# Replacements in an antibody Fv directed at an S4 domain protein

The target was an RNA-binding S4 domain-containing protein from a Saprospiraceae bacterium, possibly a single domain of the full protein. The site combined the target's N-terminal strand, a helix bearing both lysines and hydrophobic side chains, and the neighbouring loops.

Target sequence: MIELSIQLSGQEYIELNKLLKLMNVVDSGGMANQMILDGEVKVNGNPAHEKRKKIRPGDVVAIGDHRIEVIAQDPEL

Starting antibody Fv: VH: EVQLVESGGGLVQPGGSLRLSCAASGFTFSDYNMSWVRQAPGKGLEWVSVIRSDGRTYYADSVKGRFTISRHNSKNTLYLQMNSLRAEDTAVYYCARILPGLDVWGQGTTVTVSS VL: DIVMTQSPSFLSASVGDRVTITCRASQGIDDLLAWYQQKPGKAPKLLIYAAAFLQSGVPSRFSGSGSGTEFTLTISSLQPEDFATYYCQQQDGGGITTFGQGTKLEIK

Predicted starting complex, target first:
Amino acid sequence: MIELSIQLSGQEYIELNKLLKLMNVVDSGGMANQMILDGEVKVNGNPAHEKRKKIRPGDVVAIGDHRIEVIAQDPEL
Amino acid sequence: EVQLVESGGGLVQPGGSLRLSCAASGFTFSDYNMSWVRQAPGKGLEWVSVIRSDGRTYYADSVKGRFTISRHNSKNTLYLQMNSLRAEDTAVYYCARILPGLDVWGQGTTVTVSS
Amino acid sequence: DIVMTQSPSFLSASVGDRVTITCRASQGIDDLLAWYQQKPGKAPKLLIYAAAFLQSGVPSRFSGSGSGTEFTLTISSLQPEDFATYYCQQQDGGGITTFGQGTKLEIK
């Protein structure tokens, strides 16, 4: 299990496909889009099929052995 | 606090070898992709290599076949093995964490390749 | 490989000025671009990632924009501590990346 987190500073959300490319969790940019369309990416435990799904602070994205948590600029719980 | 500390730089002759180390602390090292970036005296930044959390590696063309990036996750240490060194490899070498962009950098270690 | 070209290579400006530095990619990189600041004798510092996202702890006078092949870093009101060299960096999911040649900013 690889666990990563990212703070969104000055942004309300990041699109799912952009997040996967940005975090370098896949081999190529095209791979991220295809994995989403195939239902291989989960958002908060549910398969996501929308490449441009808005991911907000508090959301958790799972792909393969990666878990990515998106958090507010201040990470206090 | 998140911290990266490079070591192992020094003076070496052309054709020689040197191994750089980068000690990581304050984060789960095994979860992160890691990079080496160098800067020749008075020059800009040059990406050297990346090692992914799954162990896959990528290199700049200028160092392929001569440099090997590696990691020892239980020791929280990143390595760069440099072989067949050339004068143009003279630089400050930084290790950096990727999340996204190179969000944490070490202080750098200096490698000088000179007769 | 992708070539990143910054302009200008050298810039001189006064405190309070609005400063813009441009980075061009030799092919499309979407918005996978980072900006760094480096002061003499120091390691670089990340300012902007994903073209427009401000890194935590970076002053709000810094902003980034662009996508595709054309990107800008803007300092809305230049401060004395902004004397530095600025680099852009192309990112992609494959792990290979490149830096621009740098823009040296001097403050008058």

Residues were numbered sequentially along each chain, not by an antibody scheme. None of these binders was made or tested; all structures and binding effects were predictions.

In the starting model, the heavy chain met target Ile2 to Ile6 on the strand, Leu22 and Met23 on the helix, and Asn24 and Asp27 in the following loop. The light chain met target Lys18, Lys21 and Leu22, along with several residues from Ile6 to Ile14. Each replacement was made in the working design, the best one so far, and judged against it.

## Design 1: heavy-chain D31A

For heavy-chain D31A, the predicted call was worse. Asp31, in CDR-H1, had rested against target Ile2 and hydrogen-bonded to the backbone of target Glu3. With alanine, the complex could not be modelled reliably. A methyl side chain cannot form a hydrogen bond and offers less surface, so the hold on the strand probably loosened. Asp31 stayed.

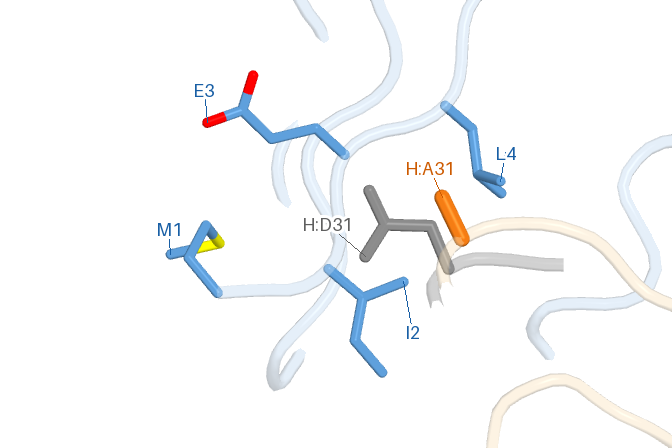
Heavy-chain D31A near target Ile2, Glu3 and Leu4, with the old side chain in gray, the new one in orange and target residues in blue. Only one of the repeated predictions is pictured each time, with dashes for its possible hydrogen bonds; a bond that most other predictions lack is treated as absent in the text.

## Design 2: heavy-chain P100H

With heavy-chain P100H in place, predicted binding rose. Pro100, in CDR-H3, had lain against target Ile6, Leu22 and Met23. Histidine kept Ile6 and Leu22 but gave up Met23, so the contacts alone did not explain the gain. Its flat ring may have fitted better between strand and helix, or removing proline may have let the loop relax. His100 entered the working design.

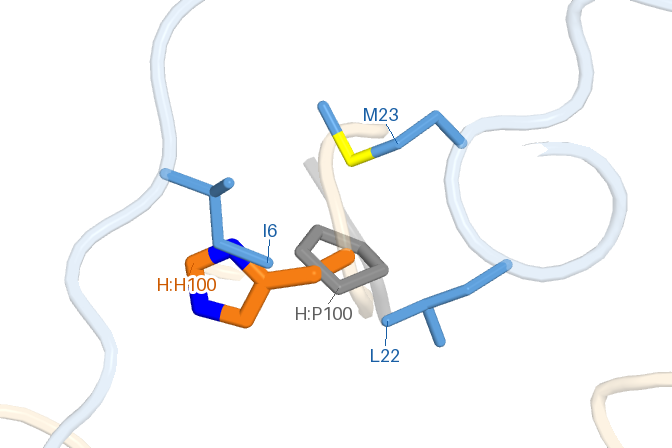
Heavy-chain P100H beside target Ile6, Leu22 and Met23.

## Design 3: light-chain Y49N

Carrying light-chain Y49N, the binder formed a far weaker predicted interaction than the working design did. Although a framework residue, Tyr49 had contacted target Ile6 and Leu22 and hydrogen-bonded to the backbone of target Gln7. The variant gave no dependable binding arrangement. Asparagine was probably too short and polar to bridge strand and helix as the aromatic ring had. Tyr49 was retained.

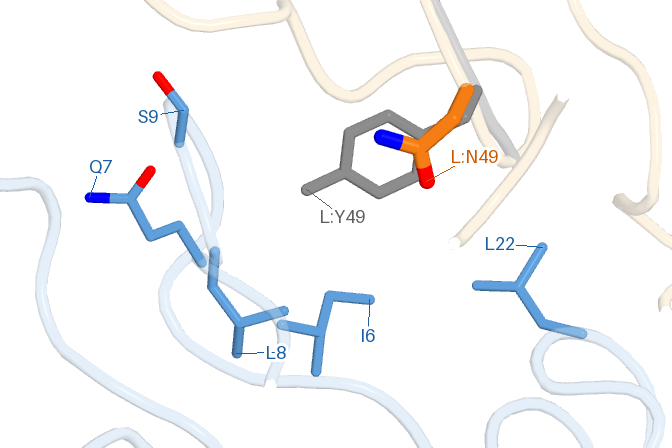
Light-chain Y49N, laid onto the earlier design's pose, near target Ile6, Gln7 and Leu22.

## Design 4: light-chain A50P

The computed verdict on light-chain A50P was far worse. Ala50, in CDR-L2, had set its methyl group against target Leu22, whereas the proline variant could not be placed with confidence. Proline is also nonpolar, but its ring adds bulk and restricts the backbone, either of which could have spoiled a close fit. Ala50 remained.

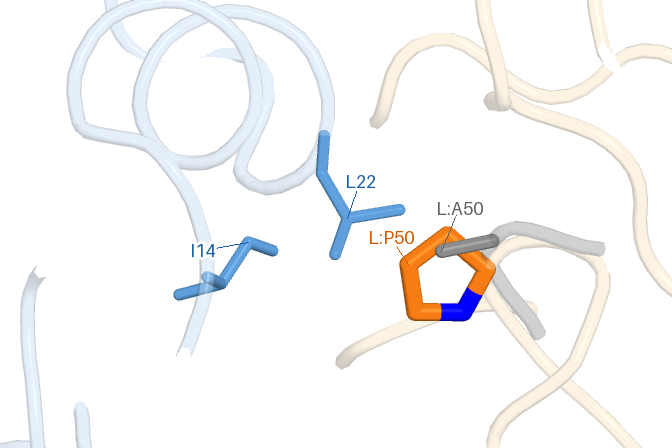
Light-chain A50P, overlaid on the earlier design's pose, with target Ile14 and Leu22.

## Design 5: heavy-chain R52Y

With heavy-chain R52Y, modelled binding stayed about level. Arg52, in CDR-H2, had donated a hydrogen bond to the backbone of target Asn24, a residue that tyrosine only grazed. Elsewhere, light-chain Ser56 gained a hydrogen bond to target Gln7, while the backbone of light-chain Leu54 lost one to target Ser9. Either these changes balanced or the arginine's bond contributed little. The replacement was not kept.

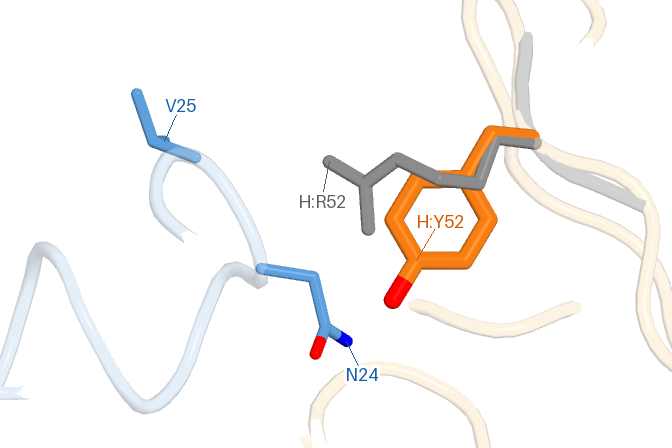
Heavy-chain R52Y next to target Asn24 and Val25.

## Design 6: light-chain A50D

The binder carrying light-chain A50D was predicted to interact far more weakly than the working design. Alanine's contact with target Leu22 gave way to a complex with no trustworthy geometry. Aspartate would have pressed a charge against a hydrophobic side chain, at the cost of shedding water. Together with the proline result, this suggested a snug space suited to a small, uncharged residue. Ala50 stayed.

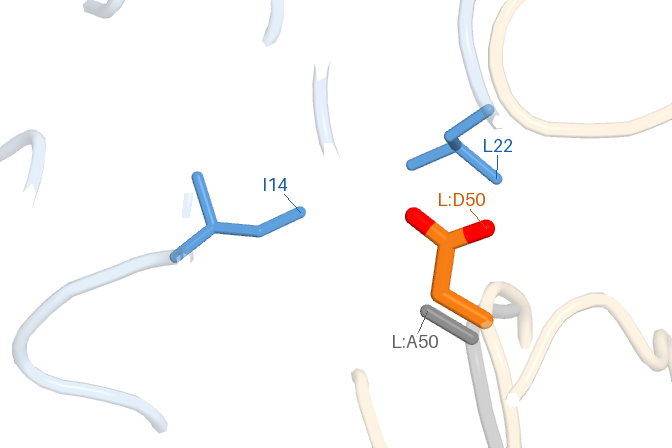
Light-chain A50D, placed on the earlier design's pose, near target Ile14 and Leu22.

## Design 7: light-chain L54N

For light-chain L54N, the prediction was no real difference. Leu54, in CDR-L2, had hydrogen-bonded to target Ser9 through its own backbone. Asparagine still bonded to Ser9 through its main chain, although the backbone-to-backbone link was gone. The side chain probably mattered little because it did not supply the contact. The working design was unchanged.

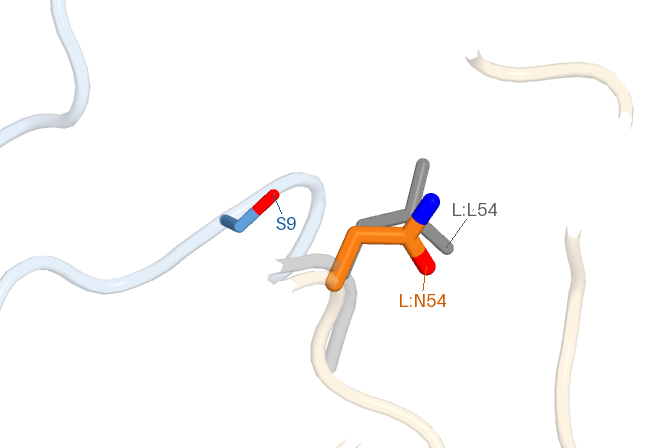
Light-chain L54N beside target Ser9.

## Design 8: light-chain L32K

With light-chain L32K in place, predicted binding fell sharply. Leu32, in CDR-L1, had nestled against target Lys21 and Leu22, and no reliable complex emerged with lysine. The likely problem was a positive charge on a hydrophobic contact, close to target Lys18 and Lys21, which would repel it. Leu32 was retained.

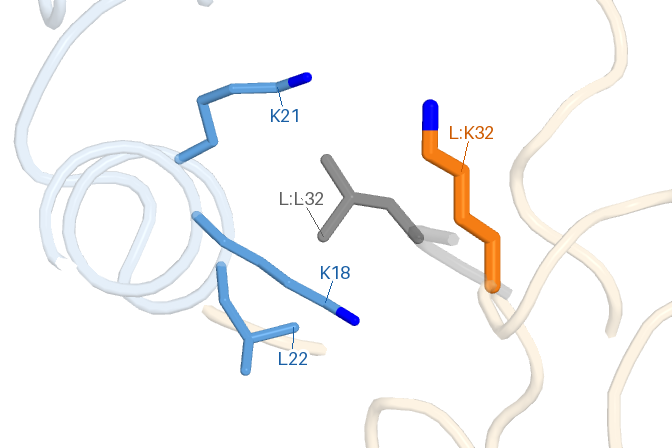
Light-chain L32K facing target Lys18, Lys21 and Leu22.

## Design 9: light-chain G94N

Carrying light-chain G94N, the binder roughly matched the working design in predicted strength. Gly94, in CDR-L3, had only brushed target Asp27, and asparagine made similarly faint contact with target Asn24 and Asp27. The position seemed to lie on the rim, with room for a side chain but little for it to hold. The replacement was not carried forward.

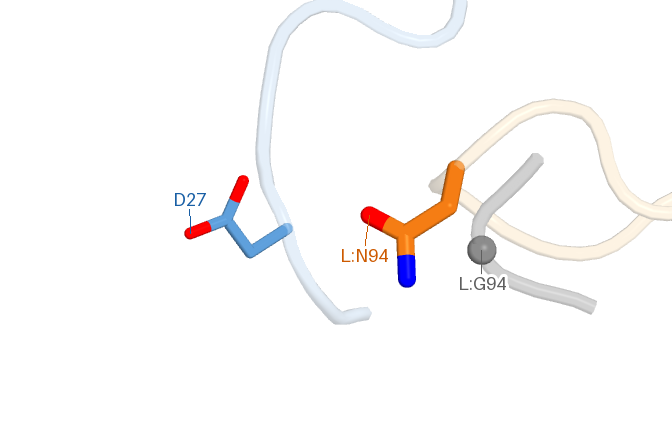
Light-chain G94N near target Asp27.

## Design 10: light-chain L32I

The predicted call on light-chain L32I was about the same. Leucine had contacted target Lys21 and Leu22, while isoleucine contacted Lys18 and Leu22. Neighbouring light-chain Asp31 also lost its packing against target Lys18. Set beside the lysine result, this suggested that hydrophobic contact with target Leu22 mattered more than the exact branching of the side chain. Leu32 stayed.

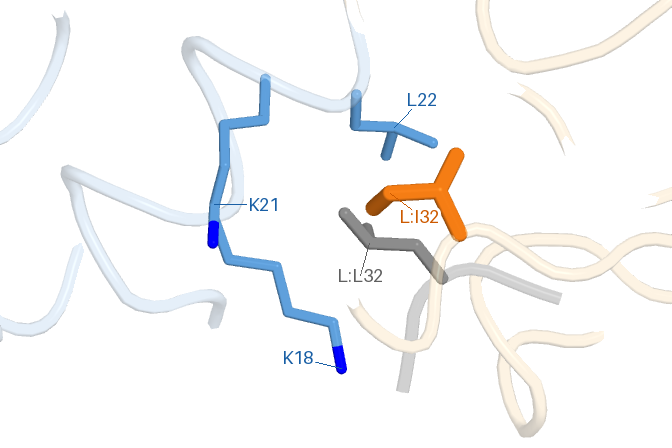
Light-chain L32I with target Lys18, Lys21 and Leu22.

## Design 11: heavy-chain L99Y

With heavy-chain L99Y in place, computed binding fell. Leu99, in CDR-H3, had sat against target Leu4 and Met23. Tyrosine kept Met23, lost Leu4, hydrogen-bonded to the backbone of target Ser5 and used its own backbone to bond to target Asn24. The added hydrogen bonds did not yield a better design, perhaps because the large ring was awkward to accommodate. The replacement was dropped.

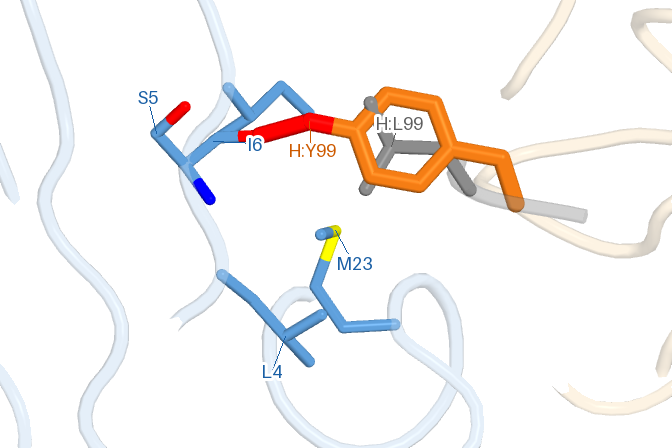
Heavy-chain L99Y among target Leu4, Ser5, Ile6 and Met23.

## Design 12: light-chain Y49A

Bearing light-chain Y49A, the binder made a far weaker modelled interaction than the working design. Tyrosine had reached target Ile6, Leu22 and the Gln7 backbone, but the alanine variant had no well-defined placement. Since a small nonpolar residue fared poorly just as a small polar one had, tyrosine's size and reach appeared to be what counted. Tyr49 remained.

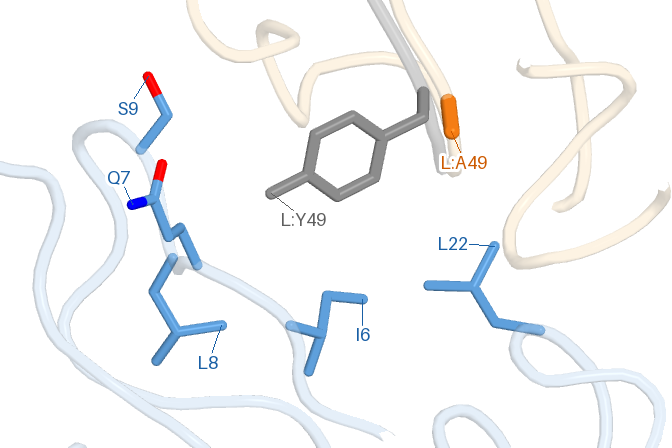
Light-chain Y49A near target Ile6, Gln7 and Leu22.

## Design 13: light-chain D31F

For light-chain D31F, the computed call was better. Asp31, in CDR-L1, had lain against target Lys18 and formed a salt bridge with it. Phenylalanine gave up the bridge and leaned on both Lys18 and Lys21. Light-chain Ser56 also gained a hydrogen bond to target Gln7, while the light-chain Leu54 backbone lost one to target Ser9.

Lysine has a long hydrocarbon stem beneath its charge, and covering those stems with a ring may have been worth more than a salt bridge competing with water. Phe31 joined heavy-chain His100 in the working design.

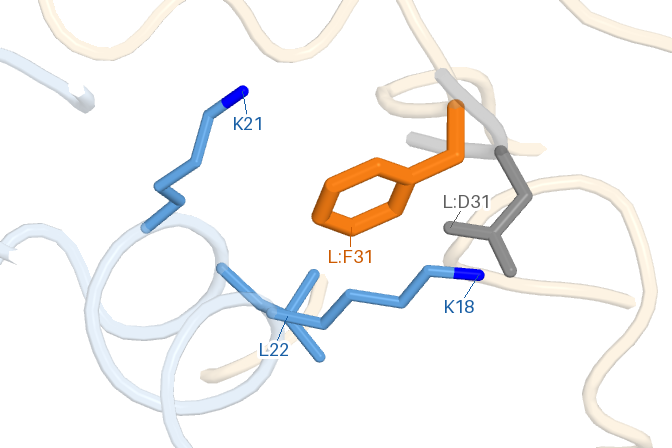
Light-chain D31F beside target Lys18, Lys21 and Leu22.

## Design 14: heavy-chain L99N

With heavy-chain L99N in place, predicted binding rose greatly. Leucine's hydrophobic contacts with target Leu4 and Met23 were exchanged for a hydrogen bond to the backbone of target Ser5. Tyrosine had reached the same backbone and fared worse, so the bond alone could not account for the gain. The compact amide plausibly satisfied the strand's backbone without the crowding of a ring. Asn99 was carried forward.

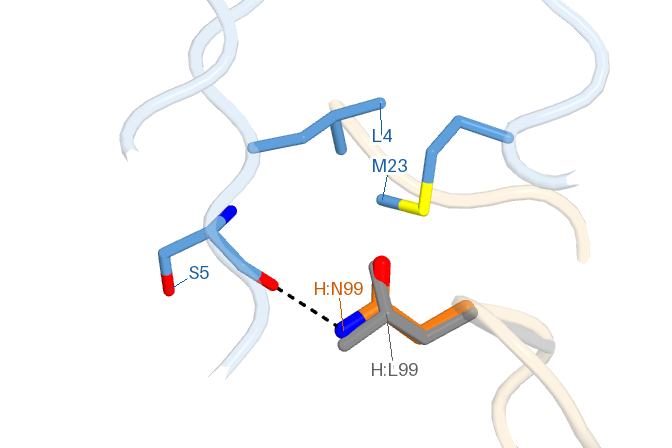
Heavy-chain L99N with target Leu4, Ser5 and Met23.

## Design 15: light-chain Q55E

Carrying light-chain Q55E, the binder was expected to interact more weakly than the working design. At this CDR-L2 position, glutamine and glutamate both merely skimmed target Ser9. The losses appeared elsewhere: light-chain Ser56 no longer packed against target Gln7, and the backbone of light-chain Gly93 lost its hydrogen bond to target Asn24. The new charge may have shifted the interface indirectly, though the contacts did not show how. Gln55 stayed.

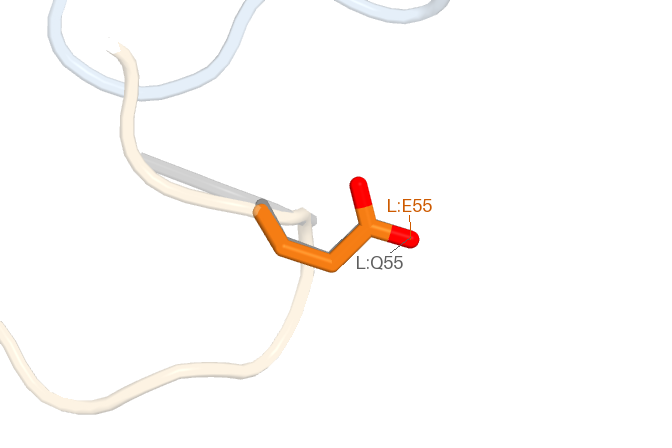
Light-chain Q55E, with no target residue close enough to be drawn.

## Design 16: heavy-chain D31N

The predicted verdict on heavy-chain D31N was essentially no difference. Asparagine preserved both the contact with target Ile2 and the hydrogen bond to the target Glu3 backbone, although light-chain Ser56 lost its packing against target Gln7. Read alongside the alanine result, this implied that shape and hydrogen bonding mattered here more than charge. The working design kept Asp31.

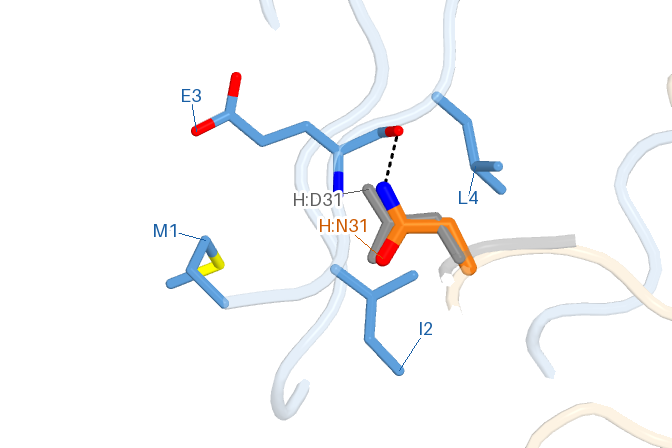
Heavy-chain D31N near target Ile2, Glu3 and Leu4.

## Design 17: light-chain Y49N

With light-chain Y49N made in the updated working design, predicted binding again fell steeply. Tyrosine had still been engaging target Ile6, Leu22 and the Gln7 backbone, and asparagine again left the complex uncertain. The gains at other positions had apparently not relieved the dependence on this ring. Tyr49 was retained.

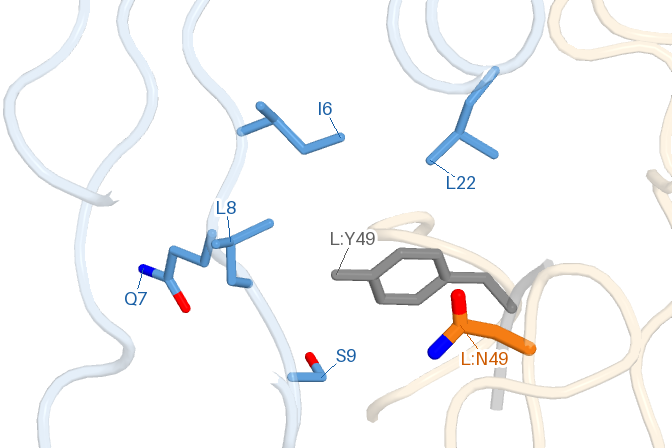
Light-chain Y49N beside target Ile6, Gln7 and Leu22.

## Design 18: light-chain F53I

Carrying light-chain F53I, the binder formed a far weaker predicted interaction than the working design. Phe53, in CDR-L2, had spread across target Leu8, Gln11 and Ile14, whereas isoleucine produced no convincing bound model. Hydrophobicity alone seemed insufficient, probably because a shorter, branched side chain could not cover the same surface as a flat ring. Phe53 stayed.

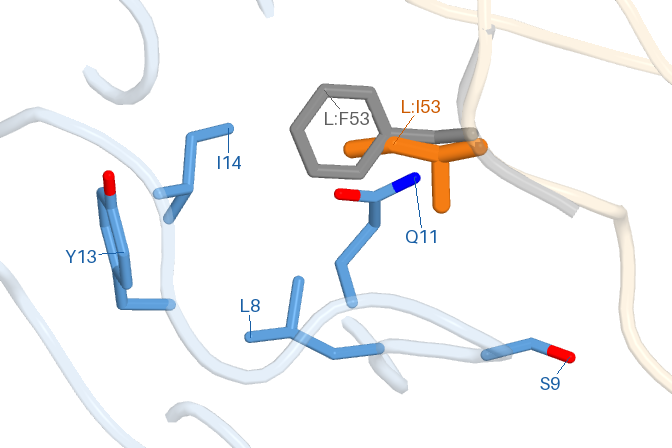
Light-chain F53I near target Leu8, Gln11 and Ile14.

## The final design

The best overall was Design 14, which combined heavy-chain L99N and P100H with light-chain D31F. It was predicted to bind far better than the starting antibody, and its interface was modelled with confidence.

Final sequence: VH: EVQLVESGGGLVQPGGSLRLSCAASGFTFSDYNMSWVRQAPGKGLEWVSVIRSDGRTYYADSVKGRFTISRHNSKNTLYLQMNSLRAEDTAVYYCARINHGLDVWGQGTTVTVSS VL: DIVMTQSPSFLSASVGDRVTITCRASQGIDFLLAWYQQKPGKAPKLLIYAAAFLQSGVPSRFSGSGSGTEFTLTISSLQPEDFATYYCQQQDGGGITTFGQGTKLEIK

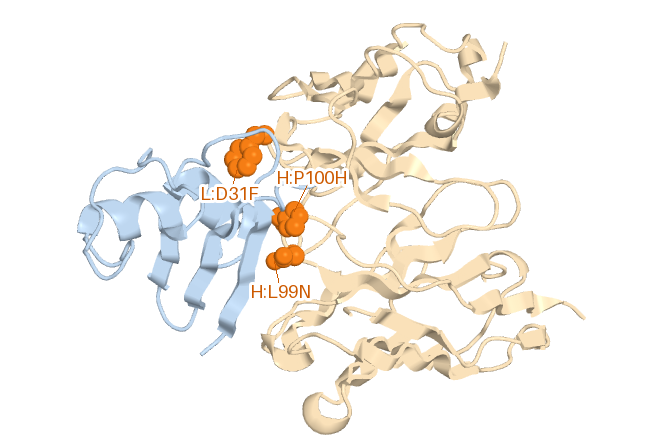
The whole final complex, with the target in pale blue, the binder in pale orange and the side chains that differ from the start as orange spheres.

## What this target wanted from a binder

The predictions favored a hydrophobic centre around target Ile6 and Leu22, carried largely by the light chain. Light-chain position 49 called for tyrosine's ring and hydrogen bond, position 50 for a small alanine, and position 32 for leucine or isoleucine. Light-chain Phe53 supplied a broad ring over target Leu8, Gln11 and Ile14, and at heavy-chain position 100, histidine was preferred to proline.

Along the target's strand, the predictions favored compact polar side chains that bonded to the backbone: asparagine at heavy-chain position 99, and aspartate or asparagine at heavy-chain position 31. Against target Lys18 and Lys21, they preferred phenylalanine to a salt-bridging aspartate at light-chain position 31. Heavy-chain position 52 and light-chain positions 54 and 94 each tolerated the one replacement tried.

The largest predicted penalties came from removing the rings of light-chain Tyr49 or Phe53, placing aspartate or proline at light-chain position 50, or placing lysine at light-chain position 32. Smaller but clear penalties argued against tyrosine at heavy-chain position 99, alanine at heavy-chain position 31 and glutamate at light-chain position 55.